Shaping an antibody Fv against a Vibrio Fido domain-containing protein

The binder covers a mostly helical surface of a Fido domain-containing protein from Vibrio, where aspartates lie beside exposed valine, leucine and isoleucine side chains. None of these antibodies has been made or assayed, so every structure and binding effect is a prediction.

Target sequence: MISLSIDDVVTIHDSILETERGAAGYHGDDRLGGALGRIDNQIQYNGLDDVFDIAAWYVEAIAMGHCFADANKRTALASALTFLEWNDISIEEDERLASVVEDLVKRNIDRNDLADVFSSLSIL

Starting antibody: VH: QVQLVQSGAEVKKPGASVKVSCKASGYSITIYAMNWMRQAPGQGLEWMGWIFPLVDQSKYADKFQGRVTFTLDTSISTAYMELSRLRSDDTAVYYCARFQFNSLSLDYWGQGTLVTVSS VL: DVVMTQSPLSLPVTLGQPASISCRSSQSAEFKPGITALHWYLQKPGQSPQLLIYKASNRFSGVPDRFSGSGSGTDFTLKISRVEAEDVGVYYCMQFSNLSPTFGQGTKLEIK

A model of the two together, with the target as the first chain:
């Protein structure tokens, strides 16, 4: 299983800002490093091994962790889809998936619901 | 607490249509597929199809293709199944059930709606 | 269409004794390698079906540990280690390996 690094997430974020409007800014490795470190600990020590659950953990951590000045939700989604792609799961990004991430941030759905969405899109 | 509550029993004449509702609570109906099954008296379960709002797709069992339509009203968290050109052998209990993609199973079912088709 | 065949169709059991129900599919119930989309449901008298076992062997929430499932490929078994009065009803296997689920005919379990 291939995991995301800090550099992977920052690269994805910077790519998004090259093609879309938004304020540049990164709140430092402490926030993002902490978030990714918690996910790595869940994988290594607490039995987190389902790629869809892990992808949902990435979205929650990045979108709700305020790691960047802007584009946190889009960075979160792109990072999760990149993780899934590296683990042989291809899901095309679309506007409905962006709306689901918005619902997660608004707490209308939870992380397990998002994992289920990723799973559903992988089989359709 | 996921719950699916269906509309009440209906009596129809051959050639009519019926529309059964399934109101969901405890989860978002937009991100899960809703399946429809039926069970004729004393018989087993028969799958009719599913609707998956997230990807704007529906699938109908071949037997029902052209007679059944699935719709949603997301503003009231309600799924609908409409079956047209009813015949006496459409007499059955109709069920909605949520598909859980993690388990690949139908994890929660409505209470069923009896539809009786008689002359 | 994947045809699901249950055996037996009628299962009278003495209270407290074990019960076993077989389900055979006409083609593999694997959704993908290592992932089996074969499930067991109980329909108690006058009720809607309720999920017991998913993915061949996983008990659904609230299901007693006297229920167990096993099997792979095309042959599957549901076991009840000690039948209780509340276990009466019709048991169905179902496959969802190809996005078009099909059910077995049902096995009616009764206390004799």
């Amino acid at each position: 299983m291939i995991s995301l690094s800090i550099d992977d997430v920052v690269t994805i974020h910077d790519s998004i800002l090259e093609t879309e409007r938004g304020a540049a800014g990164y709140h430092g490795d402490d926030r993002l490093g902490g978030a990714l470190g918690r996910i790595d600990n869940q994988i290594q020590y607490n039995g987190l091994d389902d790629v869809f659950d892990i992808a949902a953990w990435y979205v929650e951590a990045i979108a709700m962790g305020h790691c960047f000045a802007d584009a946190n939700k889009r960075t979160a989604l792109a990072s999760a889809l990149t993780f899934l792609e590296w683990n042989d799961i291809s899901i095309e990004e679309d506007e409905r998936l962006a709306s689901v991430v918005e619902d997660l941030v608004k707490r209308n759905i939870d992380r397990n619901d998002l994992a289920d969405v990723f799973s559903s899109l992988s089989i359709l | 607490q996921v719950q699916l509550v269906q509309s009440g029993a209906e009596v129809k004449k051959p050639g009519a249509s019926v529309k059964v509702s399934c109101k969901a609570s405890g989860y978002s109906i937009t991100i899960y597929a809703m399946n429809w099954m039926r069970q004729a008296p004393g018989q087993g379960l028969e799958w009719m199809g599913w609707i998956f709002p997230l990807v704007d797709q529906s699938k109908y069992a071949d037997k029902f293709q052209g007679r059944v339509t699935f719709t949603l009203d997301t503003s009231i968290s309600t799924a609908y199944m409409e079956l047209s050109r009813l015949r006496s052998d459409d007499t059955a209990v109709y069920y909605c059930a949520r598909f859980q993609f993690n388990s690949l199973s139908l994890d929660y079912w409505g209470q069923g709606t009896l539809v009786t088709v008689s002359s | 269409d994947v045809v699901m065949t249950q055996s037996p169709l009628s299962l009278p059991v003495t209270l407290g004794q074990p019960a076993s129900i077989s389900c055979r599919s006409s083609q593999s119930a694997e959704f993908k390698p290592g992932i089996t989309a074969l499930h067991w449901y109980l329909q108690k008298p006058g009720q809607s079906p309720q999920l017991l076992i998913y993915k061949a062997s996983n008990r659904f929430s609230g299901v007693p540990d006297r229920f167990s499932g096993s099997g792979s490929g095309t042959d599957f078994t549901l076991k009840i280690s000690r039948v209780e009065a509340e276990d009466v009803g019709v048991y169905y296997c179902m496959q969802f390996s190809n996005l078009s689920p099909t059910f077995g005919q049902g096995t009616k379990l009764e206390i004799k």

HC and LC mark the antibody's heavy and light chains, and residues without either label belong to the target. Numbering runs sequentially along each chain, following no antibody scheme. Each round mutates the parent, the best design so far, which changes only when a mutation is kept.

Problem: In round 1, what does HC I31M do in CDR-H1?

Solution: Computed binding goes down sharply. The isoleucine rests against I109, D113 and V117, whereas the methionine variant cannot be placed reliably on the target. A longer, unbranched side chain may fit this patch poorly.

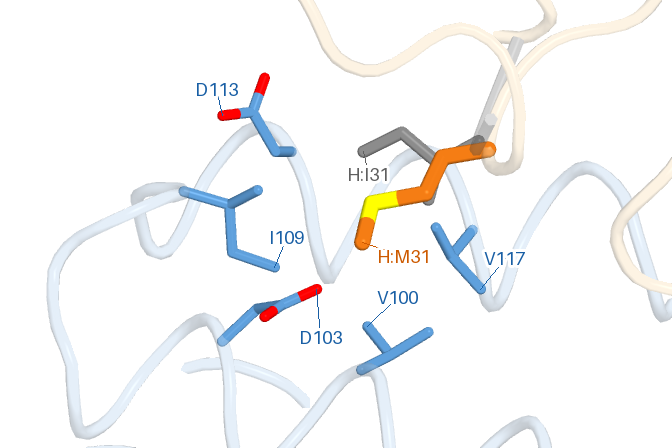
HC I31M, with the old side chain in gray, the new one in orange, and target residues including I109, D113 and V117 in blue. Dashes in these pictures mark polar contacts in a single prediction; the text counts only contacts that most of the models share.

Problem: How does HC L54Y, in CDR-H2, fare in round 2?

Solution: It is predicted to weaken binding greatly. The leucine lies against V117 and L121, and its backbone hydrogen-bonds to R96. No dependable complex emerges with tyrosine, whose ring may be too bulky here.

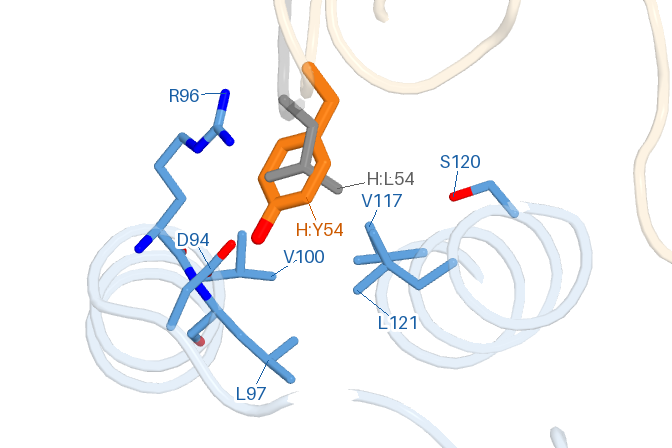
HC L54Y beside target R96, V117 and L121.

Problem: Round 3 tries HC Y32H in CDR-H1. What follows?

Solution: The variant is expected to be a weaker binder. Tyrosine hydrogen-bonds to D113 and D116. The binding mode with histidine is uncertain, but its shorter side chain plausibly struggles to reach those aspartates.

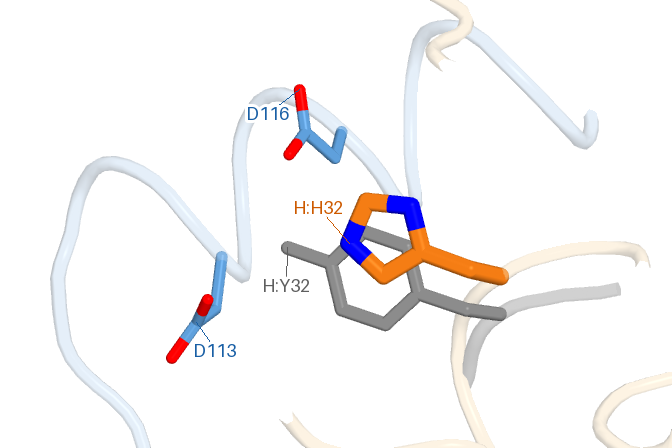
HC Y32H with target D113 and D116.

Problem: What comes of HC F101W, in CDR-H3, in round 4?

Solution: Computed binding goes up, and the mutation is kept. Phenylalanine touches S120 and I123; tryptophan retains these contacts and extends to D116 and L124. LC L99 also settles against I123. The larger ring probably helps by burying more of the surface.

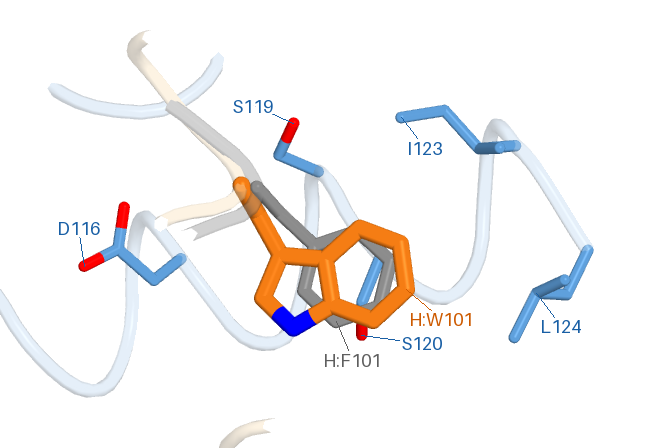
HC F101W among target D116, S120, I123 and L124.

Problem: What happens when round 5 makes HC W101D at the same position?

Solution: This design is far inferior by the score. The ring spanning D116, S120, I123 and L124 is gone, and no trustworthy placement is found. Aspartate offers little nonpolar surface and may be repelled by D116.

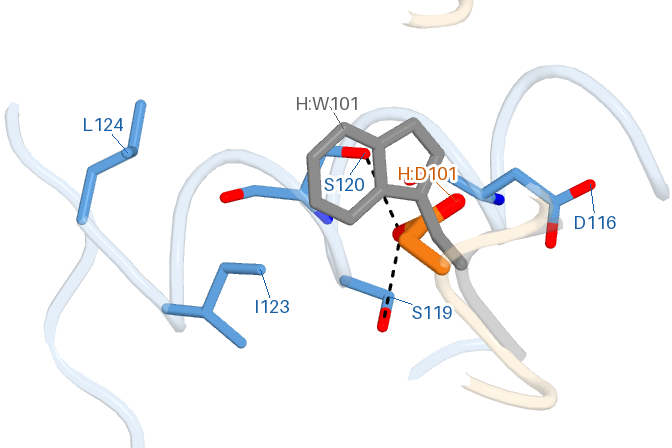
HC W101D among target D116, S120, I123 and L124.

Problem: How does HC I31V compare with the parent in round 6?

Solution: It is expected to be a much weaker binder. Valine still meets V117 but loses I109 and D113, while HC L54 loses its hold on R96 and L121. Together with the methionine result, this suggests that the site suits isoleucine's particular length and branching.

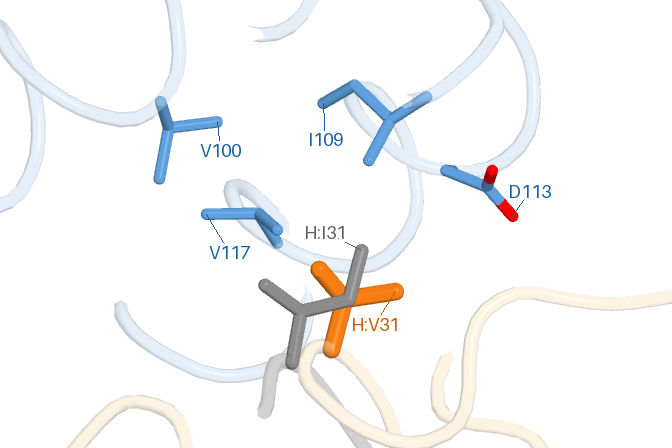
HC I31V near target I109, D113 and V117.

Problem: Round 7 makes LC F31V in CDR-L1. What is the effect?

Solution: Computed binding goes down. Phenylalanine leans on I123, but valine makes no lasting contact. LC L99 shifts from I123 to L124, HC W101 loses L124, and HC Q100 loses its hydrogen bond to D116. The ring may help seat the neighboring loops.

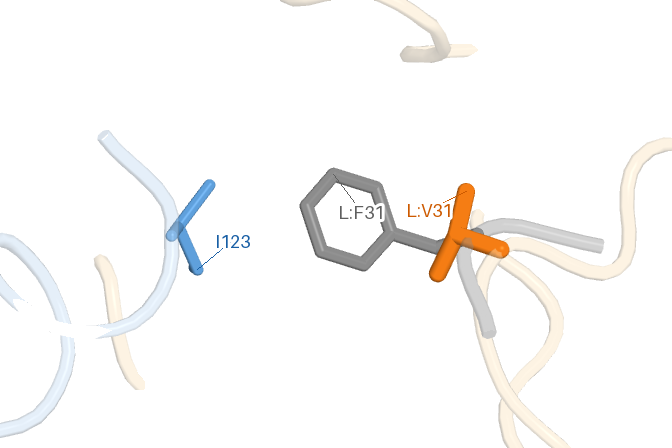
LC F31V with target I123.

Problem: In round 8, what does HC L54Y do in a parent carrying HC W101?

Solution: Again it is predicted to weaken binding greatly. The leucine's contacts with R96, V117 and L121 give way to an uncertain complex. Tyrosine's apparent misfit persists with either ring at HC position 101.

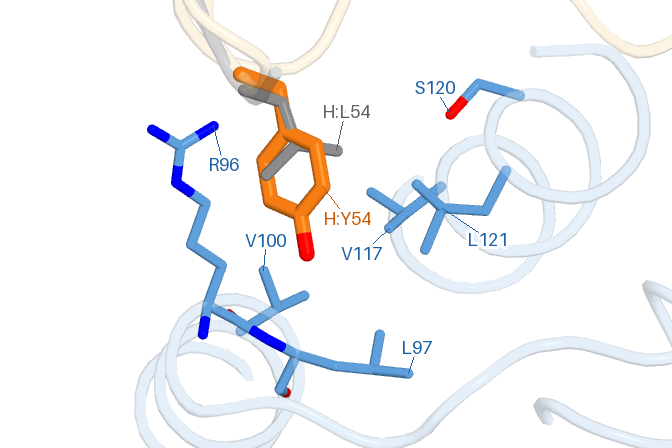
HC L54Y near target R96, V100, V117 and L121.

Problem: What does LC F31Y bring in round 9?

Solution: The design is inferior by the score. Both rings touch I123, so the contacts do not explain the drop. Phenylalanine is preferred here to both valine and tyrosine.

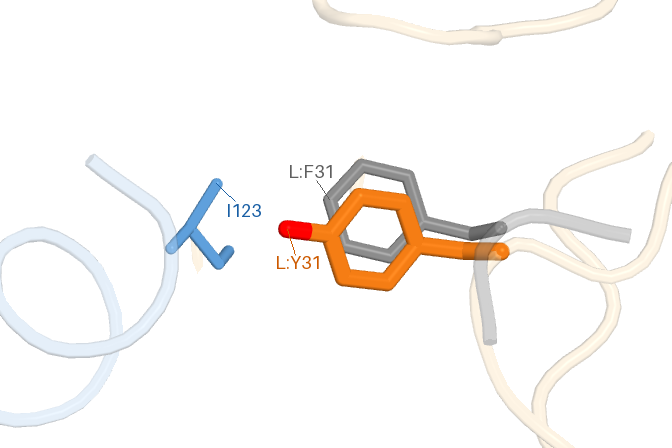
LC F31Y with target I123.

Problem: How does round 10 turn out, with LC L99K in CDR-L3?

Solution: The mutation is predicted to weaken binding. Lysine keeps leucine's contact with I123 and adds a hydrogen bond to that residue's backbone. The bond may not repay the cost of drawing a charged group out of water beside a nonpolar patch.

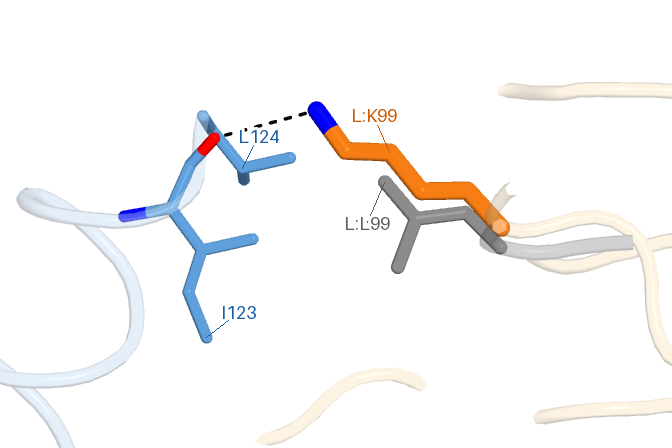
LC L99K beside target I123 and L124.

Problem: What is the result of HC Y32F in round 11?

Solution: Computed binding goes down steeply. Tyrosine lies against D113 and D116 and hydrogen-bonds to them; without its hydroxyl, the antibody has no reliable placement. Since histidine also falls short, a hydrogen-bond donor at tyrosine's reach seems to matter.

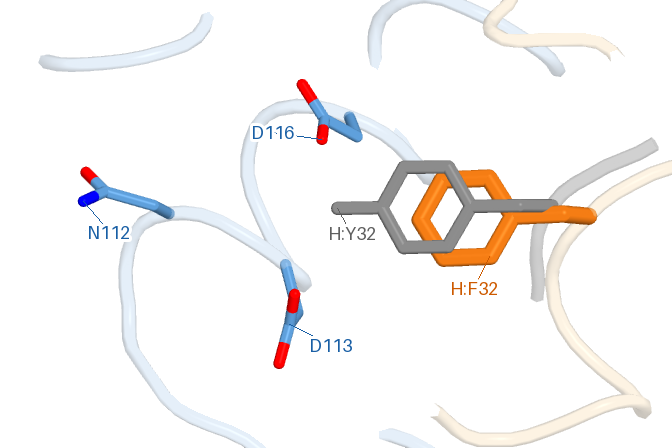
HC Y32F with target N112, D113 and D116.

Problem: Round 12 introduces HC V55I in CDR-H2. How does it compare?

Solution: It is far inferior by the score. Valine only grazes R96, L121 and L124. Isoleucine sits more firmly on L124, while LC L99 loses I123. The extra bulk may shift the antibody, though these small changes hardly explain so large a drop.

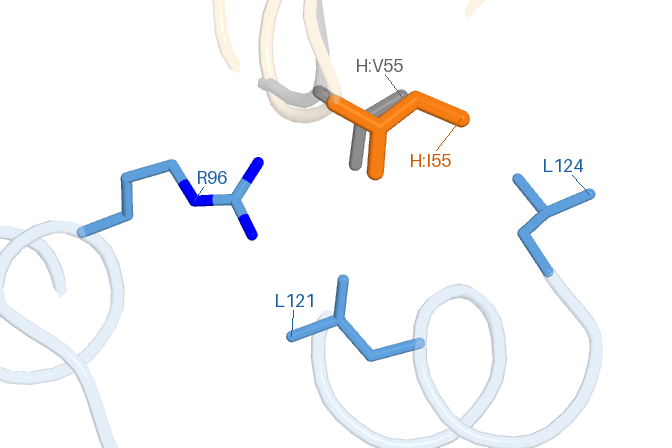
HC V55I near target R96, L121 and L124.

Problem: What does LC T36S, in CDR-L1, do in round 13?

Solution: Computed binding is essentially unchanged, and the parent stays. Neither side chain engages the target steadily, which probably explains the tolerance. HC I31 loses its contact with I109 at no evident cost.

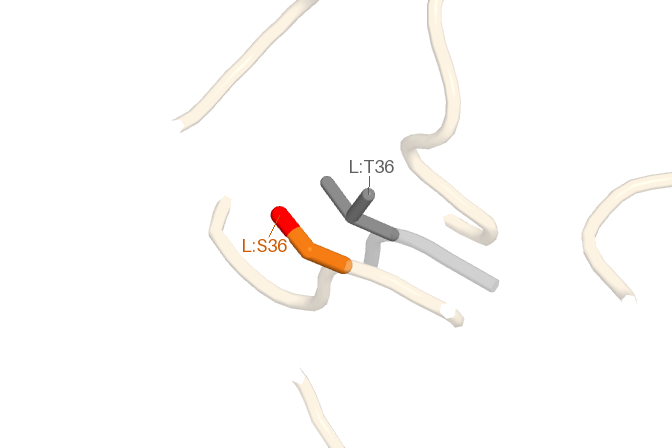
LC T36S, with no target residue near enough to draw.

Problem: How does HC N102Q, in CDR-H3, fare in round 14?

Solution: It is predicted to strengthen binding and is carried forward. Asparagine merely brushes D50 and D116. Glutamine, a methylene longer, hydrogen-bonds to D50 and D53, rests against A115 and D116, and makes a backbone hydrogen bond with D116. HC W101 gains backbone hydrogen bonds with D116 and S119, and also presses against S119.

In exchange, HC Y32 and HC Q100 lose their hydrogen bonds to D116, and LC L99 leaves I123. The added reach appears to anchor the loop well enough to outweigh those losses.

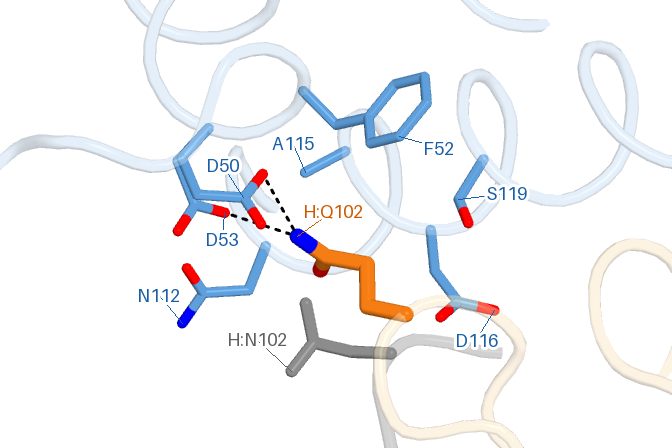
HC N102Q among target D50, D53, A115, D116 and S119.

Problem: What follows from HC F52L, in CDR-H2, in round 15?

Solution: The variant is expected to be a much weaker binder. Phenylalanine covers S120 and L124, whereas leucine only skims L124. HC L54 loses V117, and HC W101 loses its backbone bonds with D116 and S119. HC Y32 regains its bond to D116 and HC V55 meets L124, but these gains apparently cannot replace the ring's broad support.

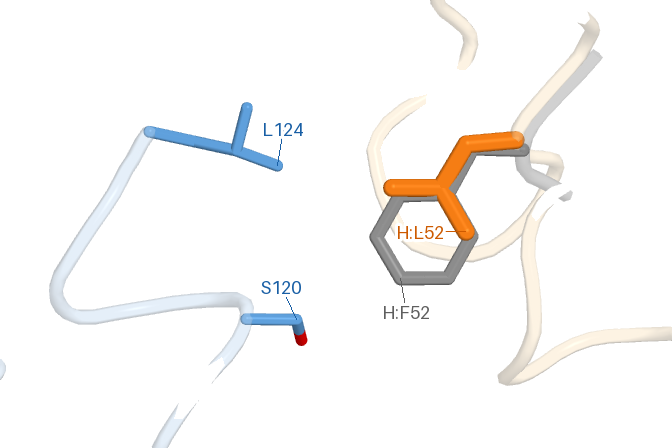
HC F52L beside target S120 and L124.

Problem: Round 16 tries HC Q100Y in CDR-H3. What happens?

Solution: Computed binding goes down a long way. Glutamine makes only glancing contact with D116, and the tyrosine variant yields no convincing complex. A rigid, bulky ring may not fit beside that aspartate.

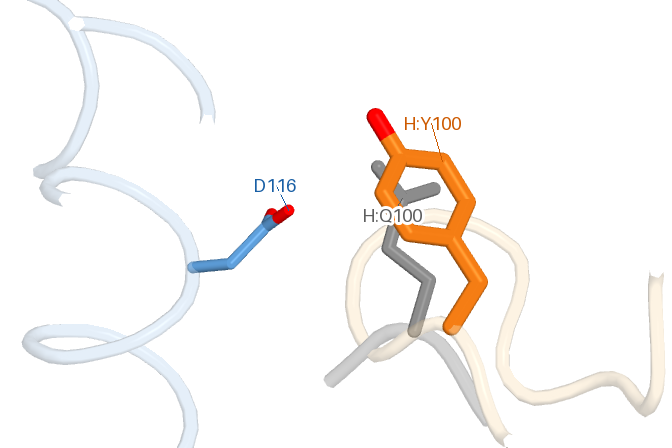
HC Q100Y with target D116.

Problem: What does HC Q100K do in round 17?

Solution: The design is superior by the score and becomes the parent. Where glutamine hardly reaches D116, lysine lies against it and forms a salt bridge. HC V55 also gains contact with L124. A flexible, positive side chain probably suits this acidic spot better than a neutral amide or a ring.

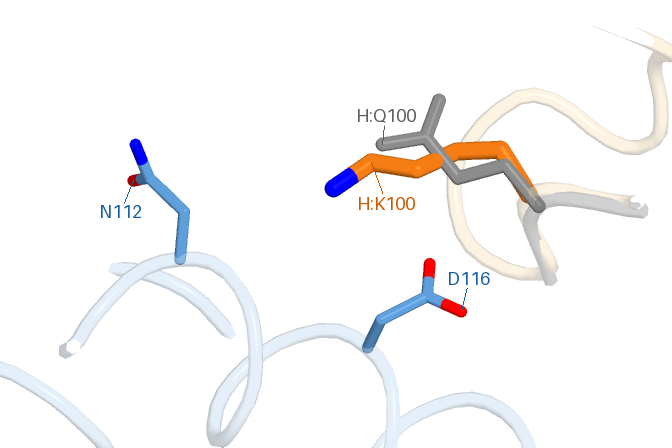
HC Q100K near target N112 and D116.

The best design overall carries HC Q100K/F101W/N102Q, all in CDR-H3. It is expected to be a much stronger binder than the starting antibody, and its interface is modelled with confidence.

Final antibody: VH: QVQLVQSGAEVKKPGASVKVSCKASGYSITIYAMNWMRQAPGQGLEWMGWIFPLVDQSKYADKFQGRVTFTLDTSISTAYMELSRLRSDDTAVYYCARFKWQSLSLDYWGQGTLVTVSS VL: DVVMTQSPLSLPVTLGQPASISCRSSQSAEFKPGITALHWYLQKPGQSPQLLIYKASNRFSGVPDRFSGSGSGTDFTLKISRVEAEDVGVYYCMQFSNLSPTFGQGTKLEIK

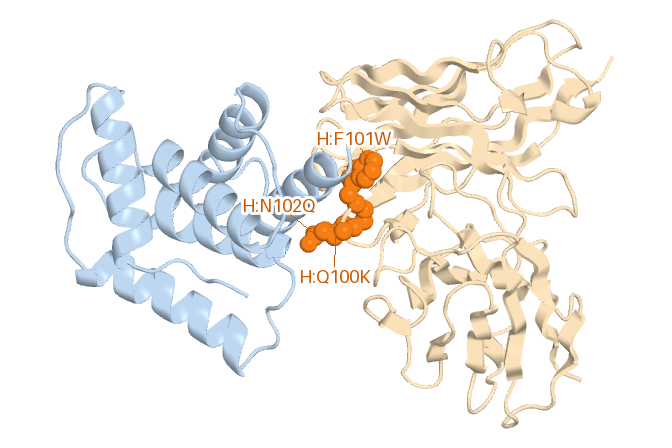
The final complex, with the target in pale blue, the binder in pale orange and the HC Q100K/F101W/N102Q side chains as orange spheres.

On the target's acidic side, the predictions favor donors and positive charge with enough reach: lysine at HC 100 for D116, glutamine at HC 102 for D50 and D53, and tyrosine at HC 32 for D113. Around S120, I123 and L124 they favor aromatic rings: tryptophan at HC 101 and phenylalanine at HC 52 and LC 31. Along I109, V117, L121 and L124 they prefer closely sized aliphatic side chains, namely HC I31, HC L54 and HC V55.

They argue against tyrosine at HC 54, HC 100 or LC 31, against aspartate at HC 101 or lysine at LC 99, and against removing the HC Y32 hydroxyl or shrinking the contacting rings. Even one carbon fewer at HC 31, or one more at HC 55, carries a large predicted cost.